Mutating an antibody Fv against Escherichia coli Rof

The target is protein Rof from Escherichia coli: MNDTYQPINCDDYDNLELACQHHLMLTLELKDGEKLQAKASDLVSRKNVEYLVVEAAGETRELRLDKITSFSHPEIGTVVVSES

The starting Fv, with VH and VL each numbered sequentially: VH: QVQLVESGGGVVRPGRSLRLSCAASGFTFRRKSMNWVRQAPGKGLEWVAYIKHDGSEKYYRDSVKGRFTISRDDSKNTLYLQMNSLRTEDTAVYYCARDQKKLGPGGKQGYSLAVWGLGTTVTVSS VL: DIVMTQSPLSLSVTPGEPASISCRSSQSLVNSKGANLLDWYLQKPGHSPQLLIYLASNRESGVPDRFSGSGSGTEYTLKISRVEAEDVGVYYCMQLLQHPYTFGQGTKLEIK

In silico complex, binder last:
Amino acid sequence: MNDTYQPINCDDYDNLELACQHHLMLTLELKDGEKLQAKASDLVSRKNVEYLVVEAAGETRELRLDKITSFSHPEIGTVVVSES
Amino acid sequence: QVQLVESGGGVVRPGRSLRLSCAASGFTFRRKSMNWVRQAPGKGLEWVAYIKHDGSEKYYRDSVKGRFTISRDDSKNTLYLQMNSLRTEDTAVYYCARDQKKLGPGGKQGYSLAVWGLGTTVTVSS
Amino acid sequence: DIVMTQSPLSLSVTPGEPASISCRSSQSLVNSKGANLLDWYLQKPGHSPQLLIYLASNRESGVPDRFSGSGSGTEYTLKISRVEAEDVGVYYCMQLLQHPYTFGQGTKLEIK
């Protein structure tokens, strides 16, 4: 199985960054079908793999950006994540 | 901590060249569009040049077009300004500044210069 | 090029008193989505500029709430409700609607 990180589109990255800066509660859908509501807190990068740091139910998770199908919030709308 | 540090300024005679560098740290440089802004002694701020995050678009103020070239090396997290055919009126402190997408009420969006470097001084004199 | 005109160019204020700076653009700064693409920056003596207000009226993180921005179209105002000693410096408006990006001339604020 090839699990090589594929960078996301810069406009989609910018919208995640806005969400982090404003501490937005996002509705997220992941590529494995998981759906969750979580507060965006940070964007981090490790060895050129990028992650969204979220907080849900008192727990911190890191979501690989290329494993996010979509995210939404009333202020930014619904963003379907695309490759760069 | 997000940081921008300029270097490469100096004192040169008219007609000479200088290359400014802006070293970026604390953020993902390849994701950010970048600007150069200058300030002549005792004067106001003046935008000089812009480069898009992927390098595909570059813009210059008219007074430097053809003489200055903005570029970036994402592998070094570094922004550059090549300044050729320098004139006395190019004397200024040169700042690099990073674009940041901003969100306002009603989903209004735009970019602002949210992060600035410390500046590097260029003096062009006879 | 969009010309940005500030007034006054210099302002001397007693501590605790309000201040108001205006900025006029030679054309509308509203984009196709209705955003006012005007920023306010402060340059304190000996320092780099710092963003104060973005999208005409929104305070940057860490900016005290005594700073407020208003306006739309071609006319914009920065207000400081009660000036403090730390507010000394030069204030610039800047349009980010189109290249070349342009600044106002600056307004120097001093304490009386």
């Amino acid at each position: 199985m090839n699990d090589t990180y594929q960078p996301i589109n810069c406009d989609d990255y910018d919208n995640l960054e806005l969400a982090c800066q404003h501490h937005l509660m996002l509705t997220l859908e992941l590529k494995d079908g998981e759906k969750l509501q979580a507060k965006a807190s940070d964007l981090v990068s490790r060895k050129n793999v990028e992650y969204l740091v979220v907080e849900a139910a008192g727990e911190t998770r890191e979501l690989r950006l290329d494993k996010i199908t979509s995210f939404s919030h009333p202020e930014i709308g619904t963003v379907v994540v695309s490759e760069s | 901590q997000v940081q921008l540090v300029e270097s490469g300024g100096g004192v040169v005679r008219p007609g000479r060249s200088l290359r400014l560098s802006c070293a970026a740290s604390g953020f993902t440089f390849r994701r950010k569009s970048m600007n150069w802004v200058r300030q002549a002694p005792g004067k106001g701020l003046e935008w000089v040049a812009y480069i898009k995050h992927d390098g595909s678009e570059k813009y210059y103020r008219d007074s430097v077009k053809g003489r200055f070239t903005i570029s970036r090396d994402d592998s070094k997290n570094t922004l550059y300004l090549q300044m050729n055919s320098l004139r006395t009126e190019d004397t200024a402190v040169y700042y690099c500044a990073r674009d940041q997408k901003k969100l306002g009420p009603g989903g209004k969006q735009g970019y602002s210069l949210a992060v600035w470097g410390l500046g590097t001084t260029v003096t062009v004199s006879s | 090029d969009i010309v940005m005109t500030q007034s006054p160019l210099s302002l001397s204020v007693t501590p605790g008193e309000p201040a108001s700076i205006s900025c006029r653009s030679s054309q509308s700064l509203v984009n196709s989505k209705g955003a006012n693409l005007l920023d306010w920056y402060l340059q304190k003596p000996g320092h780099s500029p710092q963003l104060l207000i973005y999208l005409a009226s929104n305070r940057e993180s860490g900016v005290p709430d005594r700073f407020s921005g208003s306006g739309s179209g071609t006319e914009y105002t920065l207000k400081i409700s009660r000036v403090e000693a730390e507010d000394v410096g030069v204030y610039y408006c800047m349009q980010l609607l189109q290249h070349p990006y342009t600044f106002g001339q600056g307004t120097k604020l001093e304490i009386k």

All structures and binding effects described here are computed, not measured.

The first mutant is VH p.Arg30Phe/p.Gln109Thr. Arg30 in CDR-H1 forms a salt bridge with Rof Glu50, and Gln109 in CDR-H3 rests against Rof Leu18. Predicted affinity rises slightly, and this mutant becomes the parent for further mutations. VH Phe30 only grazes Rof Cys10 and Glu50, as VH Thr109 does Rof Leu18, so the contacts do not explain the gain.

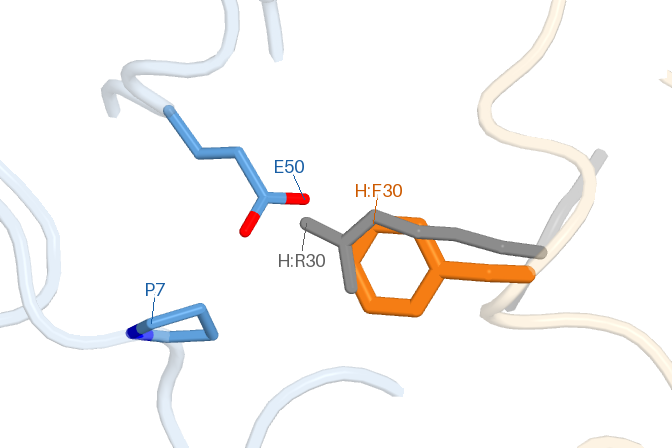
VH p.Arg30Phe near Rof Pro7 and Glu50, with the old side chain gray, the new one orange and target residues blue. In every panel, a dashed line is a polar contact in that particular model; the discussion ignores those that don't recur across predictions.

In VH p.Arg31Glu/p.Lys102Trp, the outgoing arginine hydrogen-bonds to the Rof Ile8 backbone, lies against Rof Ile8, Cys10 and Tyr13, and pairs with Rof Glu50. The lysine just brushes Rof Leu18. Computed binding goes down sharply, and the parent stays. The complex cannot be modelled reliably, but a glutamate facing Rof Glu50 would plausibly turn attraction into repulsion.

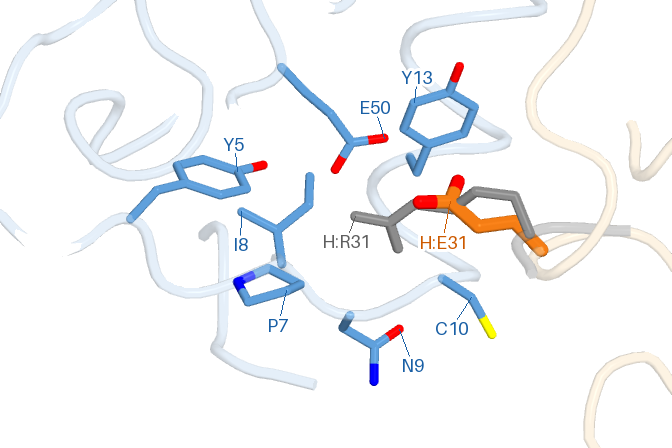
VH p.Arg31Glu near Rof Ile8, Tyr13 and Glu50.

VH p.Phe30Trp/p.Pro105Glu replaces two lightly engaged residues, the phenylalanine beside Rof Cys10 and Glu50 and the proline beside Rof Glu75. The pair is predicted to boost binding and is carried forward. VH Trp30 settles against Rof Pro7 and Cys10, VH Glu105 finds no lasting partner, and VH Lys32 gains a salt bridge to Rof Asp14. The larger ring may cover this nonpolar patch better, though neither mutation is tested alone.

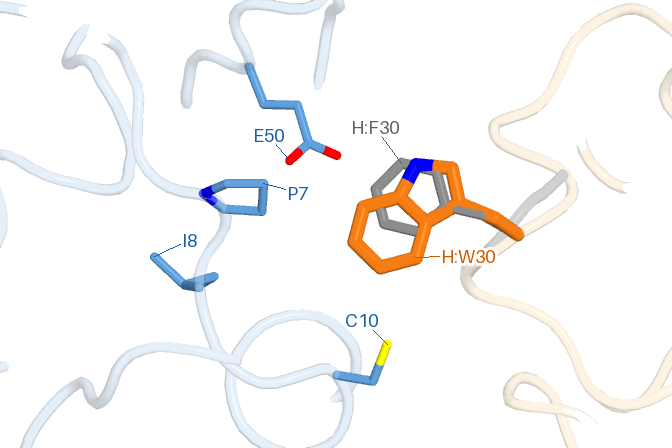
VH p.Phe30Trp near Rof Pro7, Cys10 and Glu50.

Next comes VH p.Leu103Tyr/p.Thr109Tyr. The leucine sits against Rof Leu18, His22 and Ile76, while the threonine skims Rof Leu18. Predicted affinity is about level, so the parent is kept. The binder shifts, with VH Tyr103 contacting Rof Glu17, Leu18, Gln21 and His22 and hydrogen-bonding to the Rof Asp14 backbone; VH Tyr109 makes no stable contact. Losses elsewhere, including the VH Lys32 bridge to Rof Asp14, may cancel these gains.

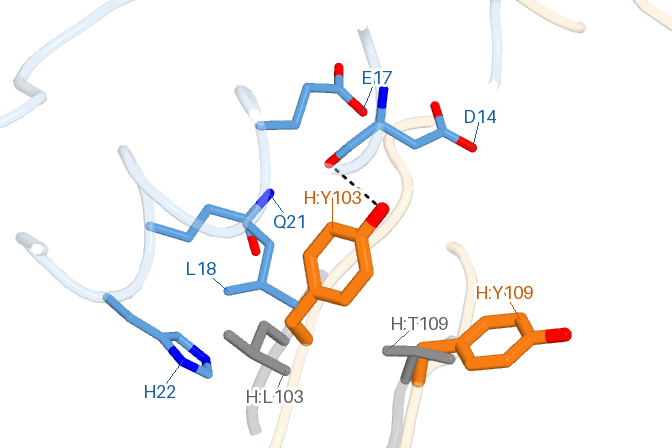
VH p.Leu103Tyr/p.Thr109Tyr near Rof Asp14, Leu18 and His22, with the parent overlaid on the new pose.

VH p.Gln100Glu puts a charge on a residue that hydrogen-bonds to Rof Glu17. Computed binding hardly moves, and the mutation is not retained. VH Glu100 bonds to Rof Gln21 instead, apparently an even trade.

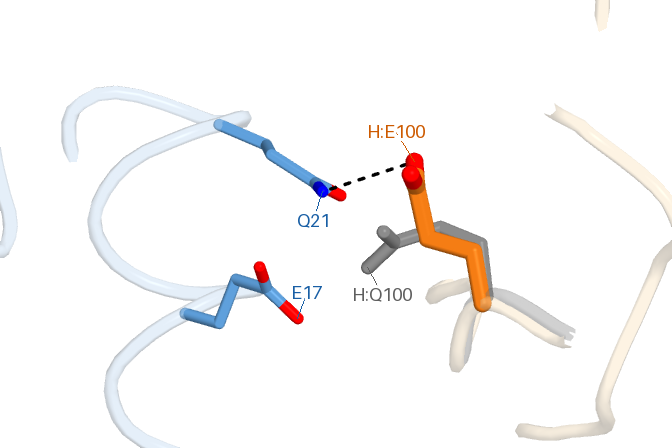
VH p.Gln100Glu near Rof Glu17 and Gln21.

VH p.His53Ile/p.Gly107Arg alters a CDR-H2 histidine touching Rof Cys10 and a CDR-H3 glycine whose backbone hydrogen-bonds to Rof Glu75. Predicted affinity falls steeply, leaving the parent in place. VH Ile53 still meets Rof Cys10. VH Arg107 leans on Rof Glu75 and bonds to the Rof Pro74 backbone, but the original hydrogen bond is gone. Glycine may permit a loop shape that a bulky residue hinders.

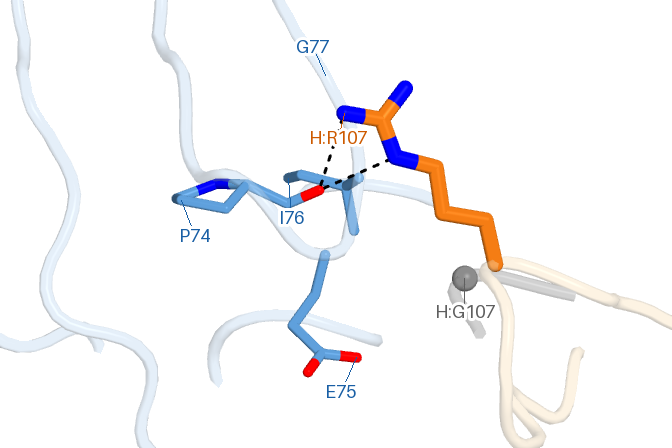
VH p.Gly107Arg near Rof Pro74 and Glu75.

VH p.His53Ala changes only the histidine beside Rof Cys10. Computed binding goes up, making this the new parent. VH Ala53 keeps that contact, VH Asp54 joins it, and VH Lys52 gains a salt bridge to Rof Asp11. In CDR-H1, Trp30 picks up Rof Glu50, although the loop loses contacts with Rof Cys10 and Asp14. The small side chain probably lets its CDR-H2 neighbours approach more closely.

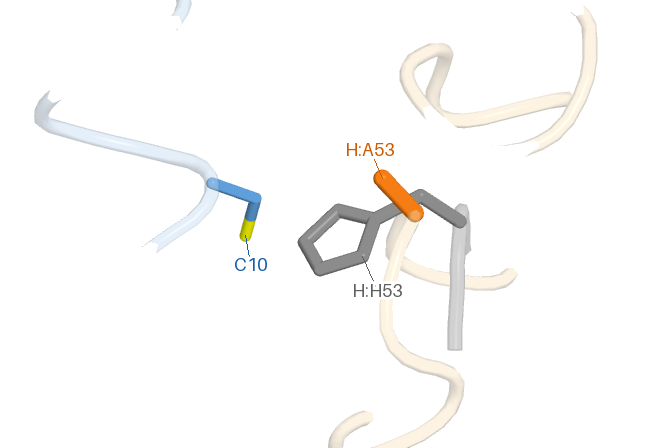
VH p.His53Ala near Rof Cys10.

VH p.Arg31Met replaces the arginine that engages the Ile8 backbone, Tyr13 and Glu50 of Rof. It is predicted to diminish binding greatly and is dropped. Methionine fits against Rof Ile8, Cys10 and Tyr13 but makes neither the hydrogen bond nor the salt bridge. This single mutation suggests that nonpolar contact cannot stand in for arginine's charged tip.

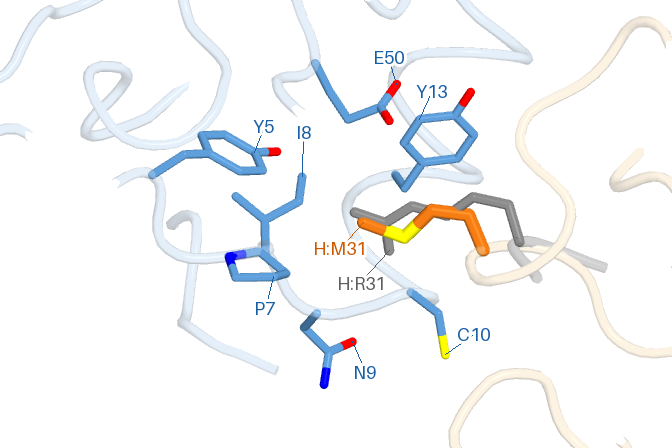
VH p.Arg31Met near Rof Ile8, Cys10, Tyr13 and Glu50.

VH p.Ser33Asn/p.Asp99Ile changes two residues with no persistent target contact. There is a large fall in predicted affinity, and the parent stands. VH Asn33 grazes Rof Asp14 and VH Ile99 remains unengaged, while VH Trp30, Gln100 and Gly107 let go of Rof Pro7, Glu17 and Glu75, respectively. One or both original residues may support the binding loops.

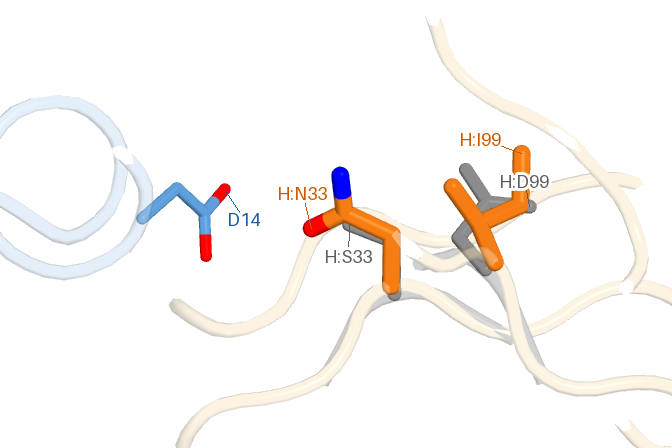
VH p.Ser33Asn/p.Asp99Ile with Rof Asp14.

In VH p.Arg31Leu/p.Gln100Thr, the arginine at Rof Ile8, Tyr13 and Glu50 is exchanged along with the glutamine bonded to Rof Glu17. Computed binding goes far down, so neither mutation is kept. No trustworthy model of the complex emerges. Given the methionine result, losing arginine could be explanation enough.

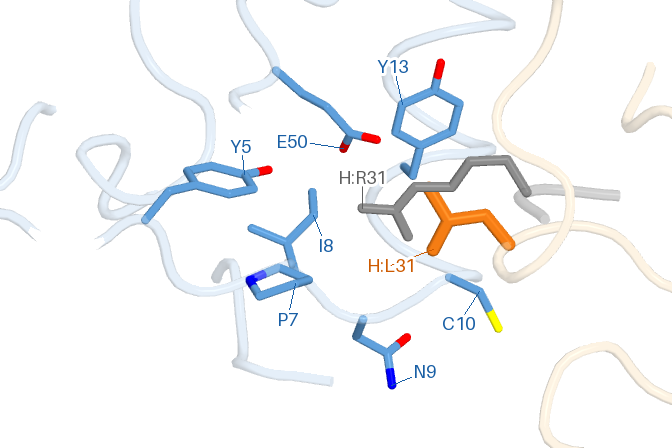
VH p.Arg31Leu near Rof Ile8, Tyr13 and Glu50.

VH p.Gly106Arg/p.Tyr111Lys swaps a glycine that brushes Rof Glu75 and a tyrosine that both covers and hydrogen-bonds to Rof Asp14. Predicted affinity falls, and the parent is unchanged. VH Arg106 still only brushes Rof Glu75, while VH Lys111 forms a salt bridge with Rof Asp14. That charge pair may not repay the loss of the ring's close fit.

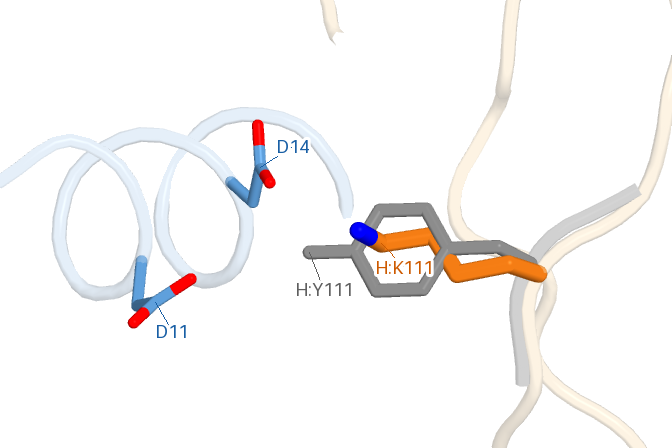
VH p.Tyr111Lys near Rof Asp11 and Asp14.

VH p.Phe29Leu/p.Gly107Leu involves a phenylalanine with no regular target partner and the glycine bonded to Rof Glu75. The mutant is predicted to diminish binding strongly and is set aside. VH Leu29 remains unengaged, and VH Leu107 touches Rof Glu75 without the backbone hydrogen bond. Arginine lost the same bond, which points toward a need for glycine, though both mutants carry a second mutation.

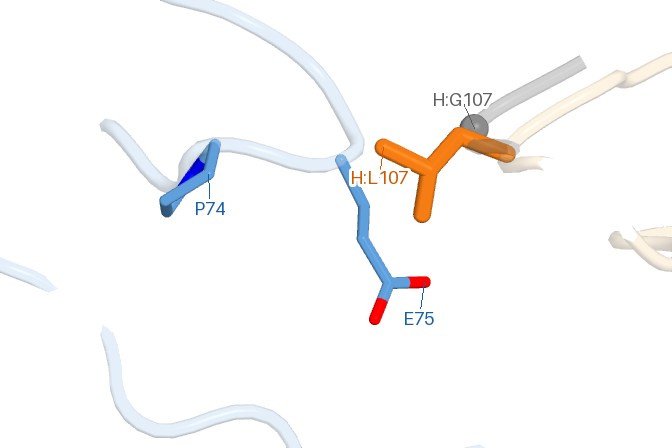
VH p.Gly107Leu near Rof Pro74 and Glu75.

VH p.Lys32His/p.Thr109Val replaces a lysine salt-bridged to Rof Glu17 and the threonine skimming Rof Leu18. Computed binding goes down markedly, and the parent is retained. VH Val109 makes similarly light contact, VH His32 offers Rof Glu17 only a hydrogen bond, and the VH Lys52 bridge to Rof Asp11 disappears. Histidine is mostly neutral, so weaker charge pairing is a likely cause.

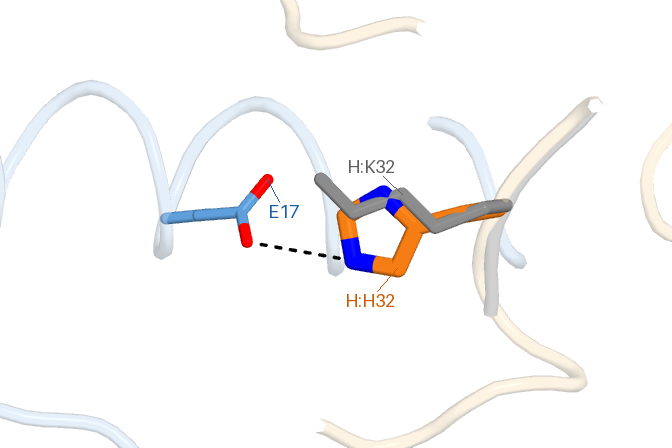
VH p.Lys32His near Rof Glu17.

In VH p.Lys52Arg/p.Leu103His, the original lysine touches Rof Cys10 and pairs with Rof Asp11, and the leucine rests on Rof Leu18 and His22. Predicted affinity falls a long way, and the mutant is discarded. Both new residues preserve those contacts, but VH His103 now bonds to Rof Glu75, VH Gly107 no longer does, and VH Lys101 leaves Rof Leu18. The polar histidine may compete for the glutamate and unsettle CDR-H3.

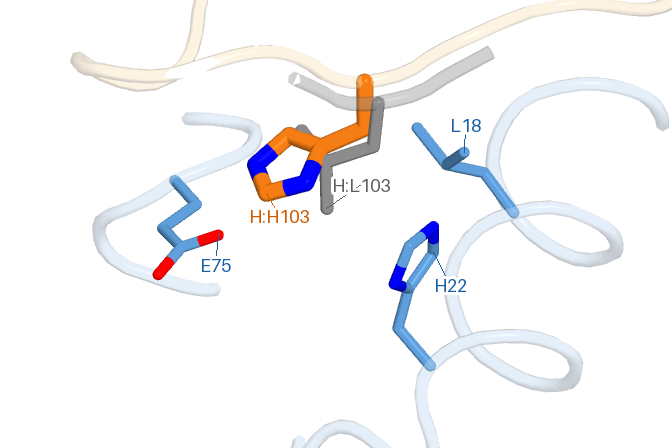
VH p.Leu103His near Rof Leu18, His22 and Glu75.

The best design carries VH p.Arg30Trp/p.His53Ala/p.Pro105Glu/p.Gln109Thr, with VL unchanged. Its interface is modelled with confidence, and its predicted affinity is far above that of the start.

Final sequence: VH: QVQLVESGGGVVRPGRSLRLSCAASGFTFWRKSMNWVRQAPGKGLEWVAYIKADGSEKYYRDSVKGRFTISRDDSKNTLYLQMNSLRTEDTAVYYCARDQKKLGEGGKTGYSLAVWGLGTTVTVSS VL: DIVMTQSPLSLSVTPGEPASISCRSSQSLVNSKGANLLDWYLQKPGHSPQLLIYLASNRESGVPDRFSGSGSGTEYTLKISRVEAEDVGVYYCMQLLQHPYTFGQGTKLEIK

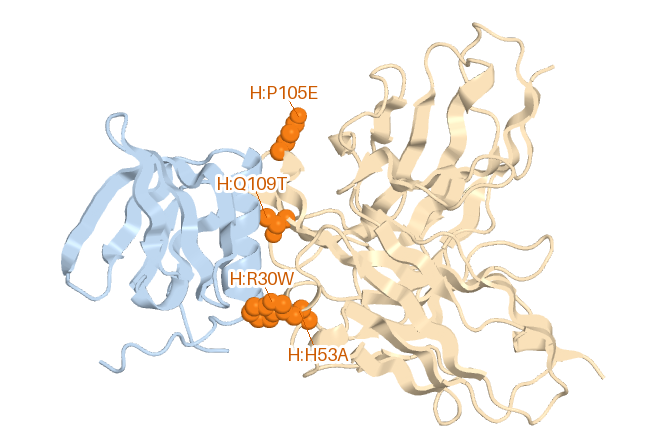
The final complex, with Rof pale blue, the binder pale orange and the mutated side chains as orange spheres.

The predictions favor a binder that meets Rof's acidic surface with well-placed positive charges: VH Arg31, Lys32 and Lys52 opposite Rof Glu50, Glu17 and Asp11, respectively. The evidence is clearest for the arginine, which also bonds to the Rof Ile8 backbone. They also favor a large aromatic at VH position 30 against Rof Pro7 and a small residue at VH position 53 beside Rof Cys10. In CDR-H3, paired mutations suggest keeping Gly107 for its backbone bond to Rof Glu75, Tyr111 against Rof Asp14, and leucine or possibly tyrosine at position 103 over Rof Leu18 and His22.

The changes to avoid are removing those positive charges, adding bulk at VH position 107, and replacing VH Ser33 and Asp99 together. Extra positive charge or additional contacts do not in themselves raise predicted affinity.